Biochemist: How does a binder grip a site where arginines surround exposed leucine and phenylalanine side chains? That is the problem posed by this OB domain-containing protein from Verrucomicrobiota.

The target sequence is: MPNAARQDKVTAVSANTLTDIRNIRLKKAEALRAAGLNPYPSRSQRTHYVKPILEDFTKFDGQQVTVAGRLMSWRKQGALAFGHVQDQTGRIQLFLRRQLVQPTDAAVGNVGYNELNLLDLGDFIEATGKVVKTERGEISVLVEHLRLLTKAIRRG

The starting minibinder is: GETGIEHLNKMKSPKALKYILKLLKAAMMGDDLDEIFEKIAQILMDEGVIEEGYSEEEINDVVDNVFDLADDDGIKELEKLIKKKQ

Folding the sequences together gives this model.
């Protein structure tokens, strides 16, 4: 579970502080372009909304889905990463294992494991993978492909 | 910096290494990574790999390098290390 303290700082909000946050995110967008990725692609390939998956896990267990929404939490931990994506219907955990995530591929827009540090909270993302349930019972997508749909330059 | 296997090689207890192996396998199944992080950090402190005086950032870096072993190749490497120390 991502640490809330890793989000934007609660401390003083000034024009310089907001400008610094925007500049960091713009540099990440530039780094994505250097990796051959479009930080602002025009189309999602979503196949499922989140809430139906959560409400009927037995139906989706092991099935491949593509969900899309805002990245609400995000943490990379060695060979593992996790977060949550939120669409208009709900919020679902994303679980990423380095060995399962397809490499960065500009032709299809995949963001590989080595480029995950370029993602930020609020980015609009698409995750494709199998629906699983962790041993503690959390319904998750075990991600095979991750795509960045829109880089969040402004914090709303 | 040192890799996760290099950090774990400093440990003397095969039992502690086996527990880290179990924790990494649980993490690979999507279990609570925050709880597993804290447990691994405590083991590394108990074994002297993380020393008193390490900053929070230094502790995070060591544990992150151990989590870098949370894949099939890393698990095999840790299993080999455990066998060597028994």
């Amino acid at each position: 579970m991502p640490n809330a303290a890793r989000q934007d700082k609660v401390t003083a909000v000034s024009a310089n502080t907001l400008t610094d946050i925007r500049n960091i995110r713009l540099k990440k967008a530039e780094a994505l372009r250097a990796a051959g990725l479009n930080p602002y692609p025009s189309r999602s390939q979503r196949t499922h909304y989140v809430k139906p998956i959560l409400e009927d896990f037995t139906k989706f267990d092991g099935q491949q889905v593509t969900v899309a929404g805002r990245l609400m939490s995000w943490r990379k931990q060695g060979a593992l990463a996790f977060g949550h994506v939120q669409d208009q219907t709900g919020r679902i955990q994303l679980f990423l294992r380095r060995q399962l995530v397809q490499p960065t591929d500009a032709a299809v827009g995949n963001v590989g494991y080595n480029e995950l540090n370029l993602l930020d909270l609020g980015d609009f993302i698409e995750a494709t993978g199998k629906v699983v349930k962790t041993e503690r019972g959390e319904i998750s997508v075990l991600v095979e492909h991750l795509r960045l749909l829109t880089k969040a330059i402004r914090r709303g | 910096g040192e890799t996760g296997i290099e950090h774990l090689n400093k440990m003397k207890s095969p039992k502690a290494l086996k527990y880290i192996l179990k924790l990494l396998k649980a993490a690979m199944m999507g279990d609570d990574l925050d709880e597993i992080f804290e447990k691994i950090a405590q083991i590394l402190m108990d074994e002297g790999v993380i020393e008193e005086g390490y900053s929070e950032e230094e502790i995070n870096d060591v544990v992150d390098n151990v989590f870098d072993l949370a894949d099939d190749d890393g698990i095999k490497e840790l299993e080999k290390l455990i066998k060597k120390k028994q």

Structural biologist: It has to reconcile charged groups that prefer water with nonpolar ones that prefer burial. The structures and outcomes I describe are a model's predictions, plausible but unconfirmed by measurement.

Biochemist: With the starting binder as the reference, what do p.Asn9Ser, p.Ile59Val and p.Phe67Leu do?

Structural biologist: Predicted affinity decreases sharply. Binder Phe67, in helix 4, rests against target Gln77 and shares a backbone hydrogen bond with target Ala79. Binder Asn9 and Ile59 make no lasting contact. The variant cannot be placed reliably, so the cause is unclear.

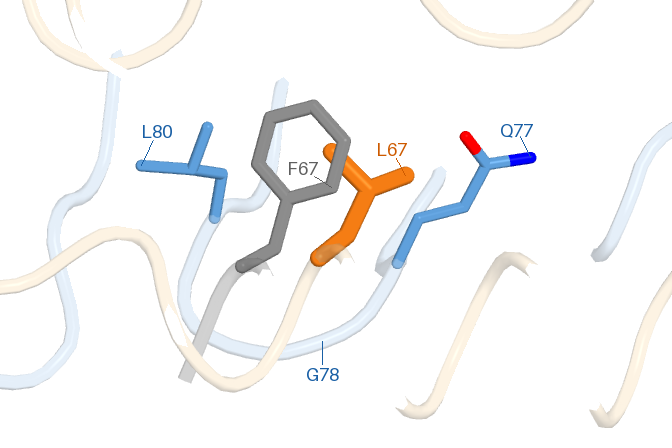
Binder p.Phe67Leu, old side chain gray and new orange, with target Gln77, Gly78 and Leu80 in blue. Each close-up shows one of several predicted models, with close polar atoms joined by dashes; only those that persist from model to model count as bonds in the text.

Biochemist: What about p.Met29Asn with p.Phe67Leu?

Structural biologist: Again there is a large decrease in predicted affinity. Binder Met29, in helix 2, only grazes target Phe95, Thr134 and Glu135. Both trials remove the binder's Phe67 ring, but neither isolates that substitution or yields a trustworthy complex.

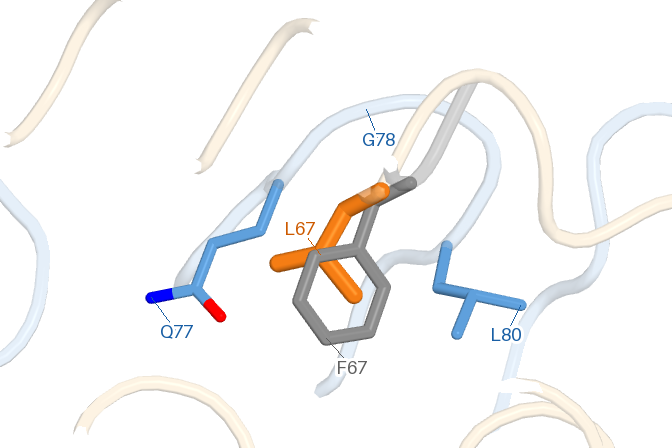
Binder p.Phe67Leu beside target Gln77, Gly78 and Leu80.

Biochemist: And p.Asp34Ser, p.Glu35Arg and p.Asp64Glu?

Structural biologist: They decrease predicted affinity greatly. In binder helix 3, position 34 trades its salt bridge with target Arg75 for a hydrogen bond, while position 35 turns from a partner of target Arg136 into a like charge. Binder Glu64 keeps the hydrogen bond to target Gly78's backbone but loses the one to Gln77. Weaker polar pairing overall may be responsible.

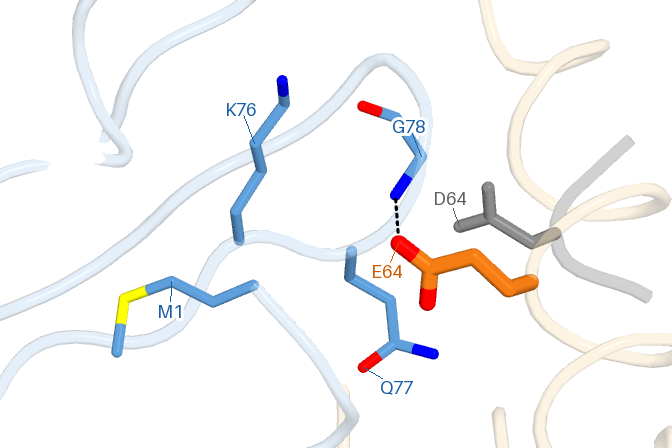
Binder p.Asp64Glu with target Lys76, Gln77 and Gly78.

Biochemist: How do p.Glu35Lys, p.Glu51Pro and p.Asn65Gln fare?

Structural biologist: Predicted affinity increases, and this becomes the reference. Binder Lys35 replaces a salt bridge to target Arg136 with a like charge, but binder Asp32 now pairs with that arginine, perhaps compensating. Binder positions 51, in a loop, and 65, in helix 4, make no steady contact before or after. The contacts do not really explain the gain.

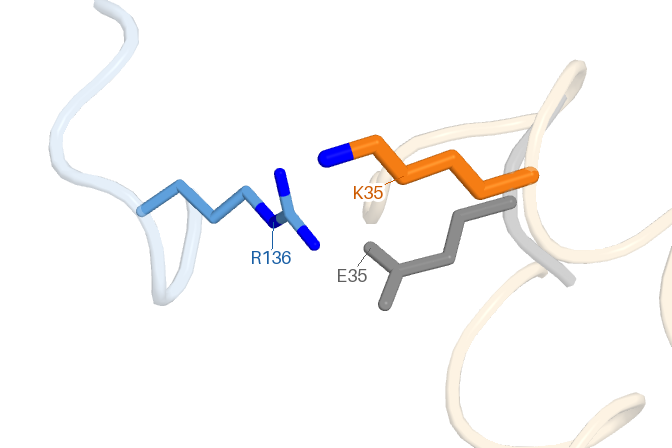
Binder p.Glu35Lys near target Arg136.

Biochemist: What follows from p.Met29Leu, p.Asp34Ser and p.Phe67Arg?

Structural biologist: A steep decrease in predicted affinity, with no dependable placement. The binder loses the carboxylate facing target Arg75 and the ring lying against target Gln77 and Leu80. Adding positive charge at an arginine-rich site may compound those losses.

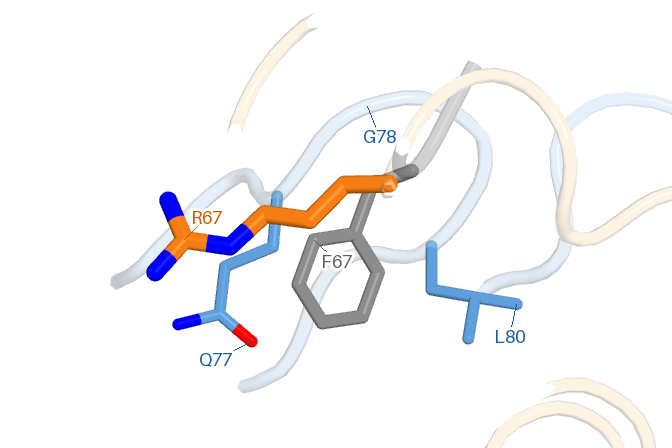
Binder p.Phe67Arg with target Gln77, Gly78 and Leu80.

Biochemist: What about p.Ala27Ile, p.Leu33Asp and p.Asp64Thr?

Structural biologist: Predicted affinity decreases strongly. Binder Leu33 sits against target Arg75, Gln77 and Phe82, binder Ala27 skims the nonpolar patch, and binder Asp64 hydrogen-bonds to target Gln77 and Gly78. Burying aspartate beside a phenylalanine is probably costly, though the variant's arrangement is too uncertain to tell.

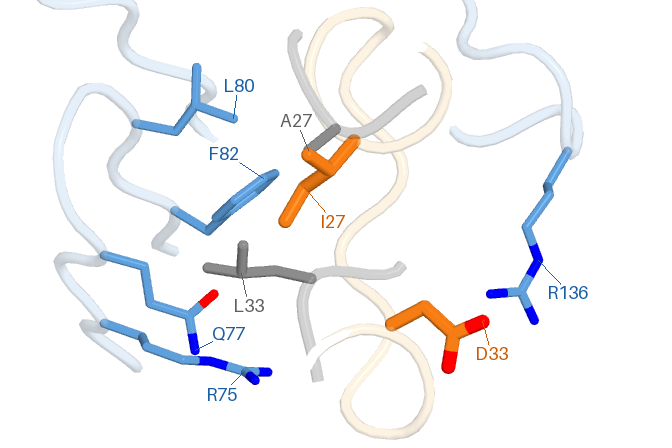
Binder p.Ala27Ile and p.Leu33Asp with target Arg75, Gln77, Leu80 and Phe82.

Biochemist: And p.Leu33Ala with p.Phe37Arg?

Structural biologist: This pair also brings a large decrease in predicted affinity, and no clear complex emerges. Alanine shortens the side chain covering target Phe82, while arginine replaces the ring against target Gln77. Helix 3 of the binder probably needs its nonpolar bulk.

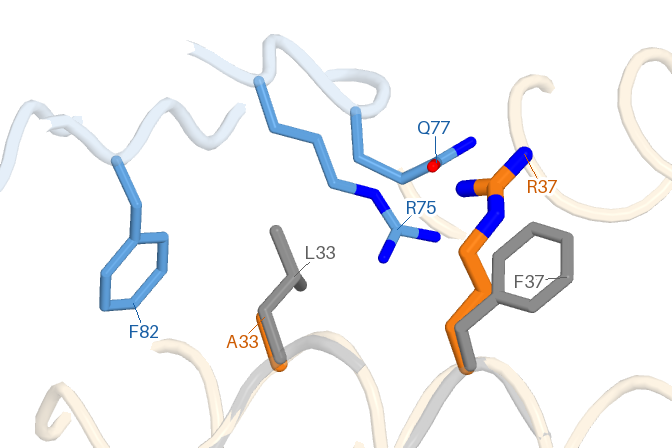
Binder p.Leu33Ala and p.Phe37Arg laid onto the reference pose, with target Arg75, Gln77 and Phe82.

Biochemist: What do p.Met29Asn and p.Glu38Lys give?

Structural biologist: An increase in predicted affinity, so both enter the reference. Binder Asn29 brushes target Phe95 and Thr134, as methionine does, and now Glu135 too. Binder position 38, in helix 3, has no stable contact with either side chain. Such small differences leave the improvement unexplained.

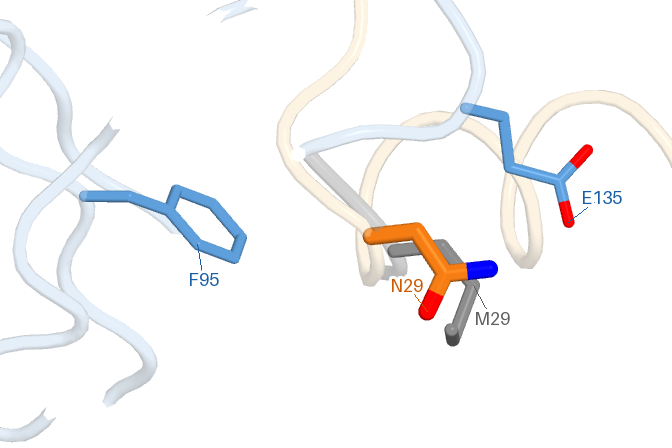
Binder p.Met29Asn near target Phe95 and Glu135.

Biochemist: How about p.Ala27Met, p.Leu33Ile and p.Asp71Glu?

Structural biologist: Predicted affinity decreases substantially. Binder Met27 now presses on target Leu80, while binder positions 33 and 67 lose their packing there. Binder Glu71 retains the salt bridge to target Arg98, but binder Asp68 loses its backbone hydrogen bond to that arginine, and binder Asp72 its bridge to target Arg97. The altered shapes may shift how the binder sits.

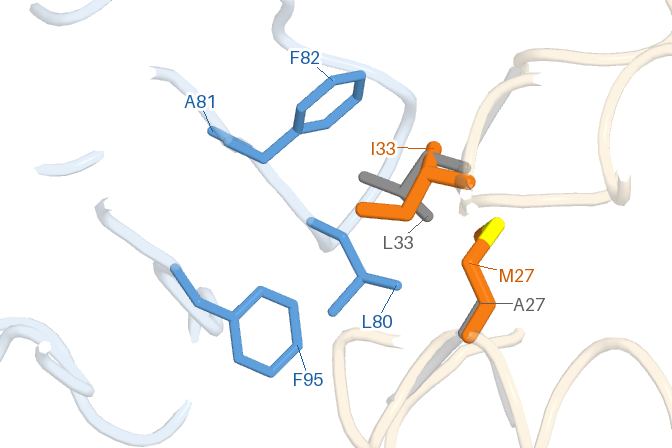
Binder p.Leu33Ile and p.Ala27Met with target Leu80, Phe82 and Phe95.

Biochemist: What happens with p.Asn9Ser and p.Phe67Leu on this reference?

Structural biologist: Predicted affinity is essentially unchanged, and the reference stays. Binder position 9, in helix 1, still makes no steady contact. Binder Leu67 keeps target Gln77 and the Ala79 backbone bond but releases Leu80. Binder Asp31, Leu33 and Asp34 gain packing on target Thr134, Phe95 and Phe82, respectively, perhaps offsetting a hydrogen bond lost at target Gln77 and packing lost at Gln99. Given the earlier trials, tolerance of leucine seems to depend on the surrounding sequence.

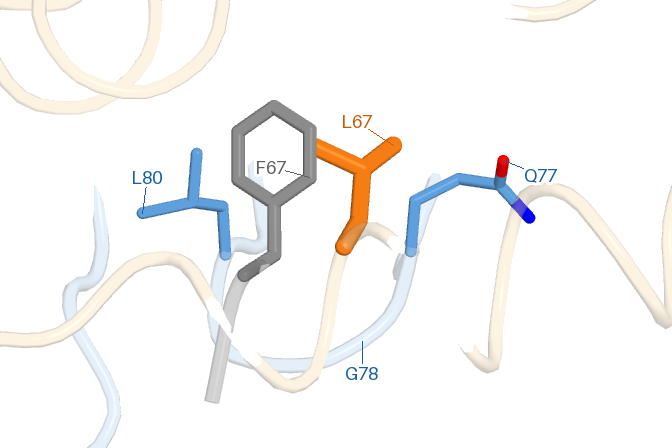
Binder p.Phe67Leu alongside target Gln77, Gly78 and Leu80.

Biochemist: And p.Asn29Gln with p.Asp71Glu?

Structural biologist: They leave predicted affinity about level and are not kept. Binder Gln29 remains a glancing contact, and Glu71, in a binder loop, preserves the salt bridge to target Arg98 and the packing on Gln99. Extra length seems acceptable here when the functional groups survive.

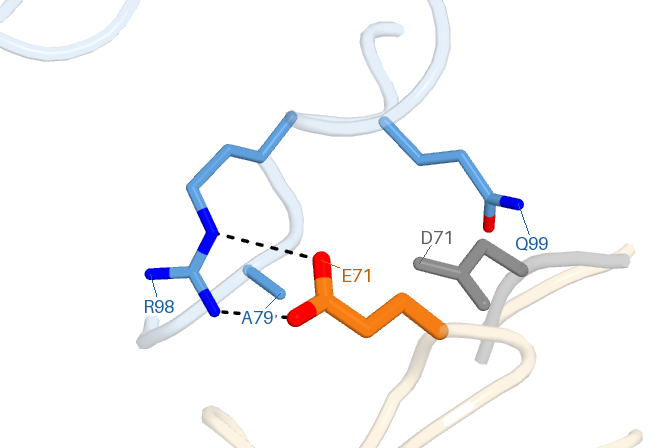
Binder p.Asp71Glu with target Ala79, Arg98 and Gln99.

Biochemist: What of p.Asn29Leu, p.Asp68Pro and p.Asp72Thr?

Structural biologist: Predicted affinity decreases steeply, and the binder finds no convincing position. In the reference, binder Asp68 pairs with target Arg98, while Asp72, in binder helix 5, engages target Arg97 and Gln99. Both charges disappear, and proline may also distort helix 4.

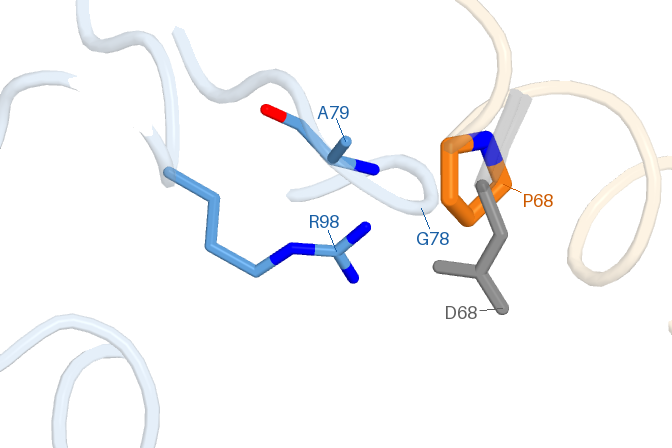
Binder p.Asp68Pro laid onto the reference pose, with target Gly78, Ala79 and Arg98.

Biochemist: How do p.Thr3Asn and p.Ile59Val compare?

Structural biologist: Predicted affinity hardly moves, so the reference stands. Binder positions 3, in a loop, and 59, in helix 4, lack persistent target contacts before and after, which fits that result.

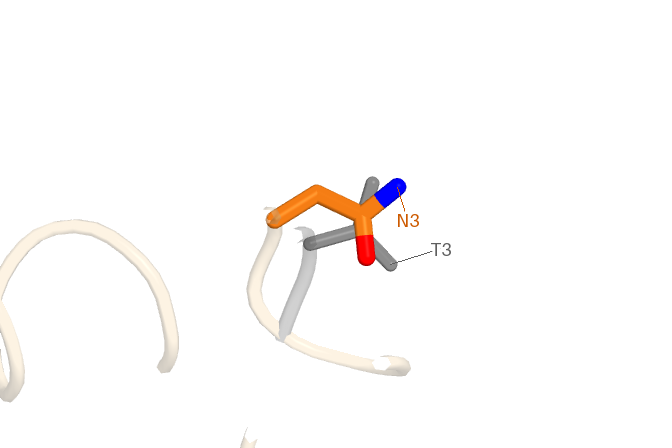
Binder p.Thr3Asn, with no target residue close enough to draw.

Biochemist: What about p.Phe37Arg, p.Phe67Ser and p.Asp68Leu?

Structural biologist: The decrease in predicted affinity is large. The binder gives up the rings against target Gln77 and an acid paired with target Arg98. Any of these losses could matter, and the new contacts cannot be modelled confidently.

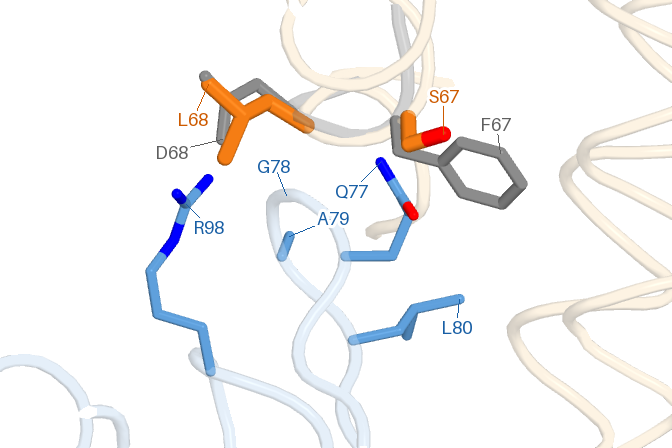
Binder p.Asp68Leu and p.Phe67Ser laid onto the reference pose, with target Gln77, Leu80 and Arg98.

Biochemist: And p.Asp31Glu, p.Phe37Ala and p.Asp71Ser?

Structural biologist: Together they decrease predicted affinity sharply. Asp31, in a binder loop, hydrogen-bonds to target Thr134 and the Arg136 backbone. Glutamate loses those bonds and lies against the like-charged target Glu135. Binder Ala37 scarcely reaches target Gln77, and binder Ser71 cannot form a salt bridge to target Arg98, so the damage may be shared.

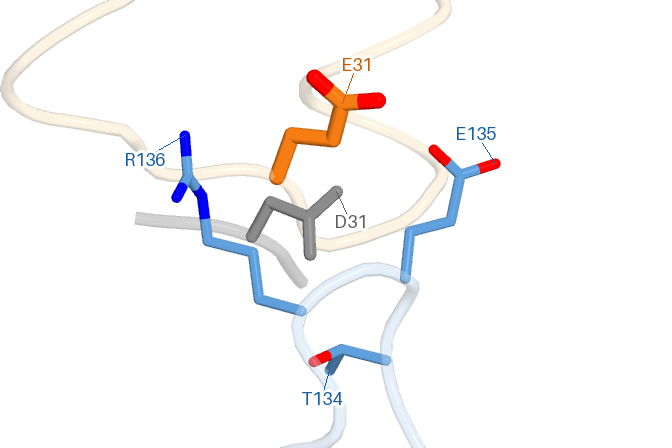
Binder p.Asp31Glu with target Thr134, Glu135 and Arg136.

Biochemist: What do p.Leu33Ile and p.Phe67Gln do?

Structural biologist: Predicted affinity decreases greatly. Binder Ile33 keeps target Phe82 but exchanges Leu80 for Phe95. Binder Gln67 still meets target Gln77, yet loses Leu80 and the Ala79 backbone bond. Binder Asp64 also loses its hydrogen bonds, and a new one from binder Asp34 to target Gln77 apparently cannot compensate.

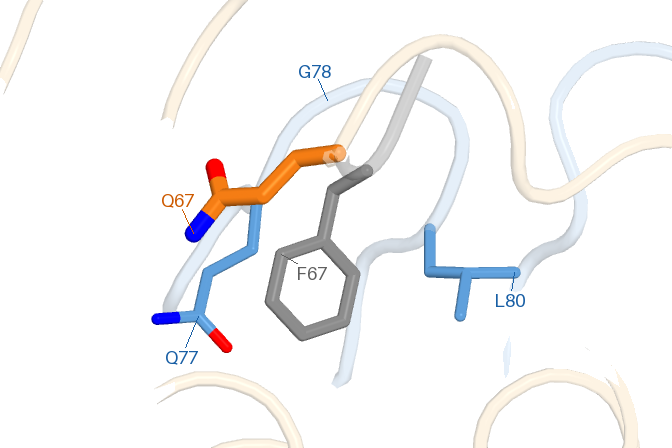
Binder p.Phe67Gln with target Gln77, Gly78 and Leu80.

Biochemist: How about p.Asp68Trp with p.Asp72Ala?

Structural biologist: That gives a severe decrease in predicted affinity, without a reliable bound structure. Neither new side chain can replace the salt bridges to target Arg98 and Arg97. Since no proline is involved this time, the acidic pair itself probably matters, though their separate contributions are unknown.

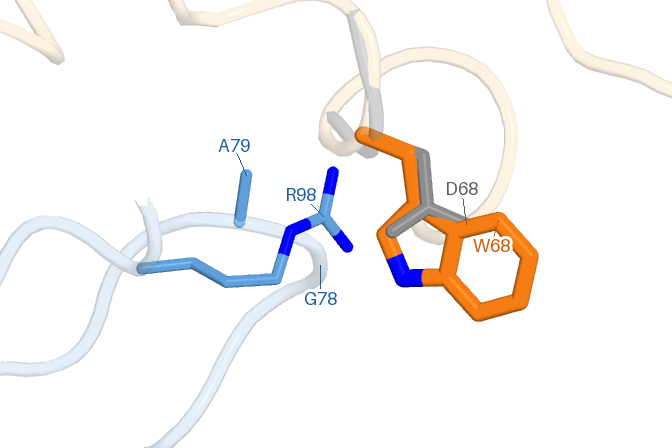
Binder p.Asp68Trp laid onto the reference pose, with target Gly78, Ala79 and Arg98.

Biochemist: Which design is best overall?

Structural biologist: The one carrying p.Met29Asn, p.Glu35Lys, p.Glu38Lys, p.Glu51Pro and p.Asn65Gln. Its predicted affinity is far above the start's, and its interface is confidently modelled.

Its sequence is: GETGIEHLNKMKSPKALKYILKLLKAAMNGDDLDKIFKKIAQILMDEGVIPEGYSEEEINDVVDQVFDLADDDGIKELEKLIKKKQ

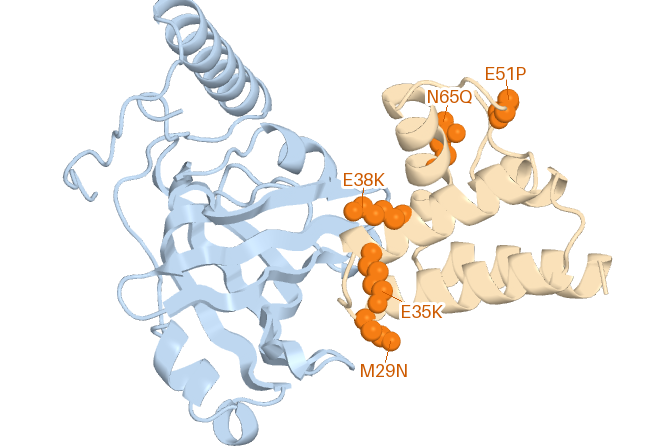
The final complex, with the target pale blue, the binder pale orange and side chains that differ from the start as orange spheres.

Biochemist: So what does this target want from a binder?

Structural biologist: The predictions favor a nonpolar center bordered by acids. Binder Leu33 covers target Leu80 and Phe82, while binder Phe37 and Phe67 lie against target Gln77, with Phe67 also reaching target Leu80 and bonding to the Ala79 backbone. Around them, binder Asp34 pairs with target Arg75, binder Asp68 and Asp71 with target Arg98, and binder Asp72 with target Arg97 and Gln99. Short aspartates suit the hydrogen bonds at binder positions 31 and 64, whereas 71 can accept glutamate.

The predictions disfavor designs that strip those acids, shrink or reshape the side chains at binder positions 33 and 37, or put polar residues at 33, 37 or 67. Leucine at 67 is tolerated only in one setting. Because the substitutions come in groups, these preferences are inferences. The predicted gains come from changes at the edge of the interface or away from it, with the central side chains preserved.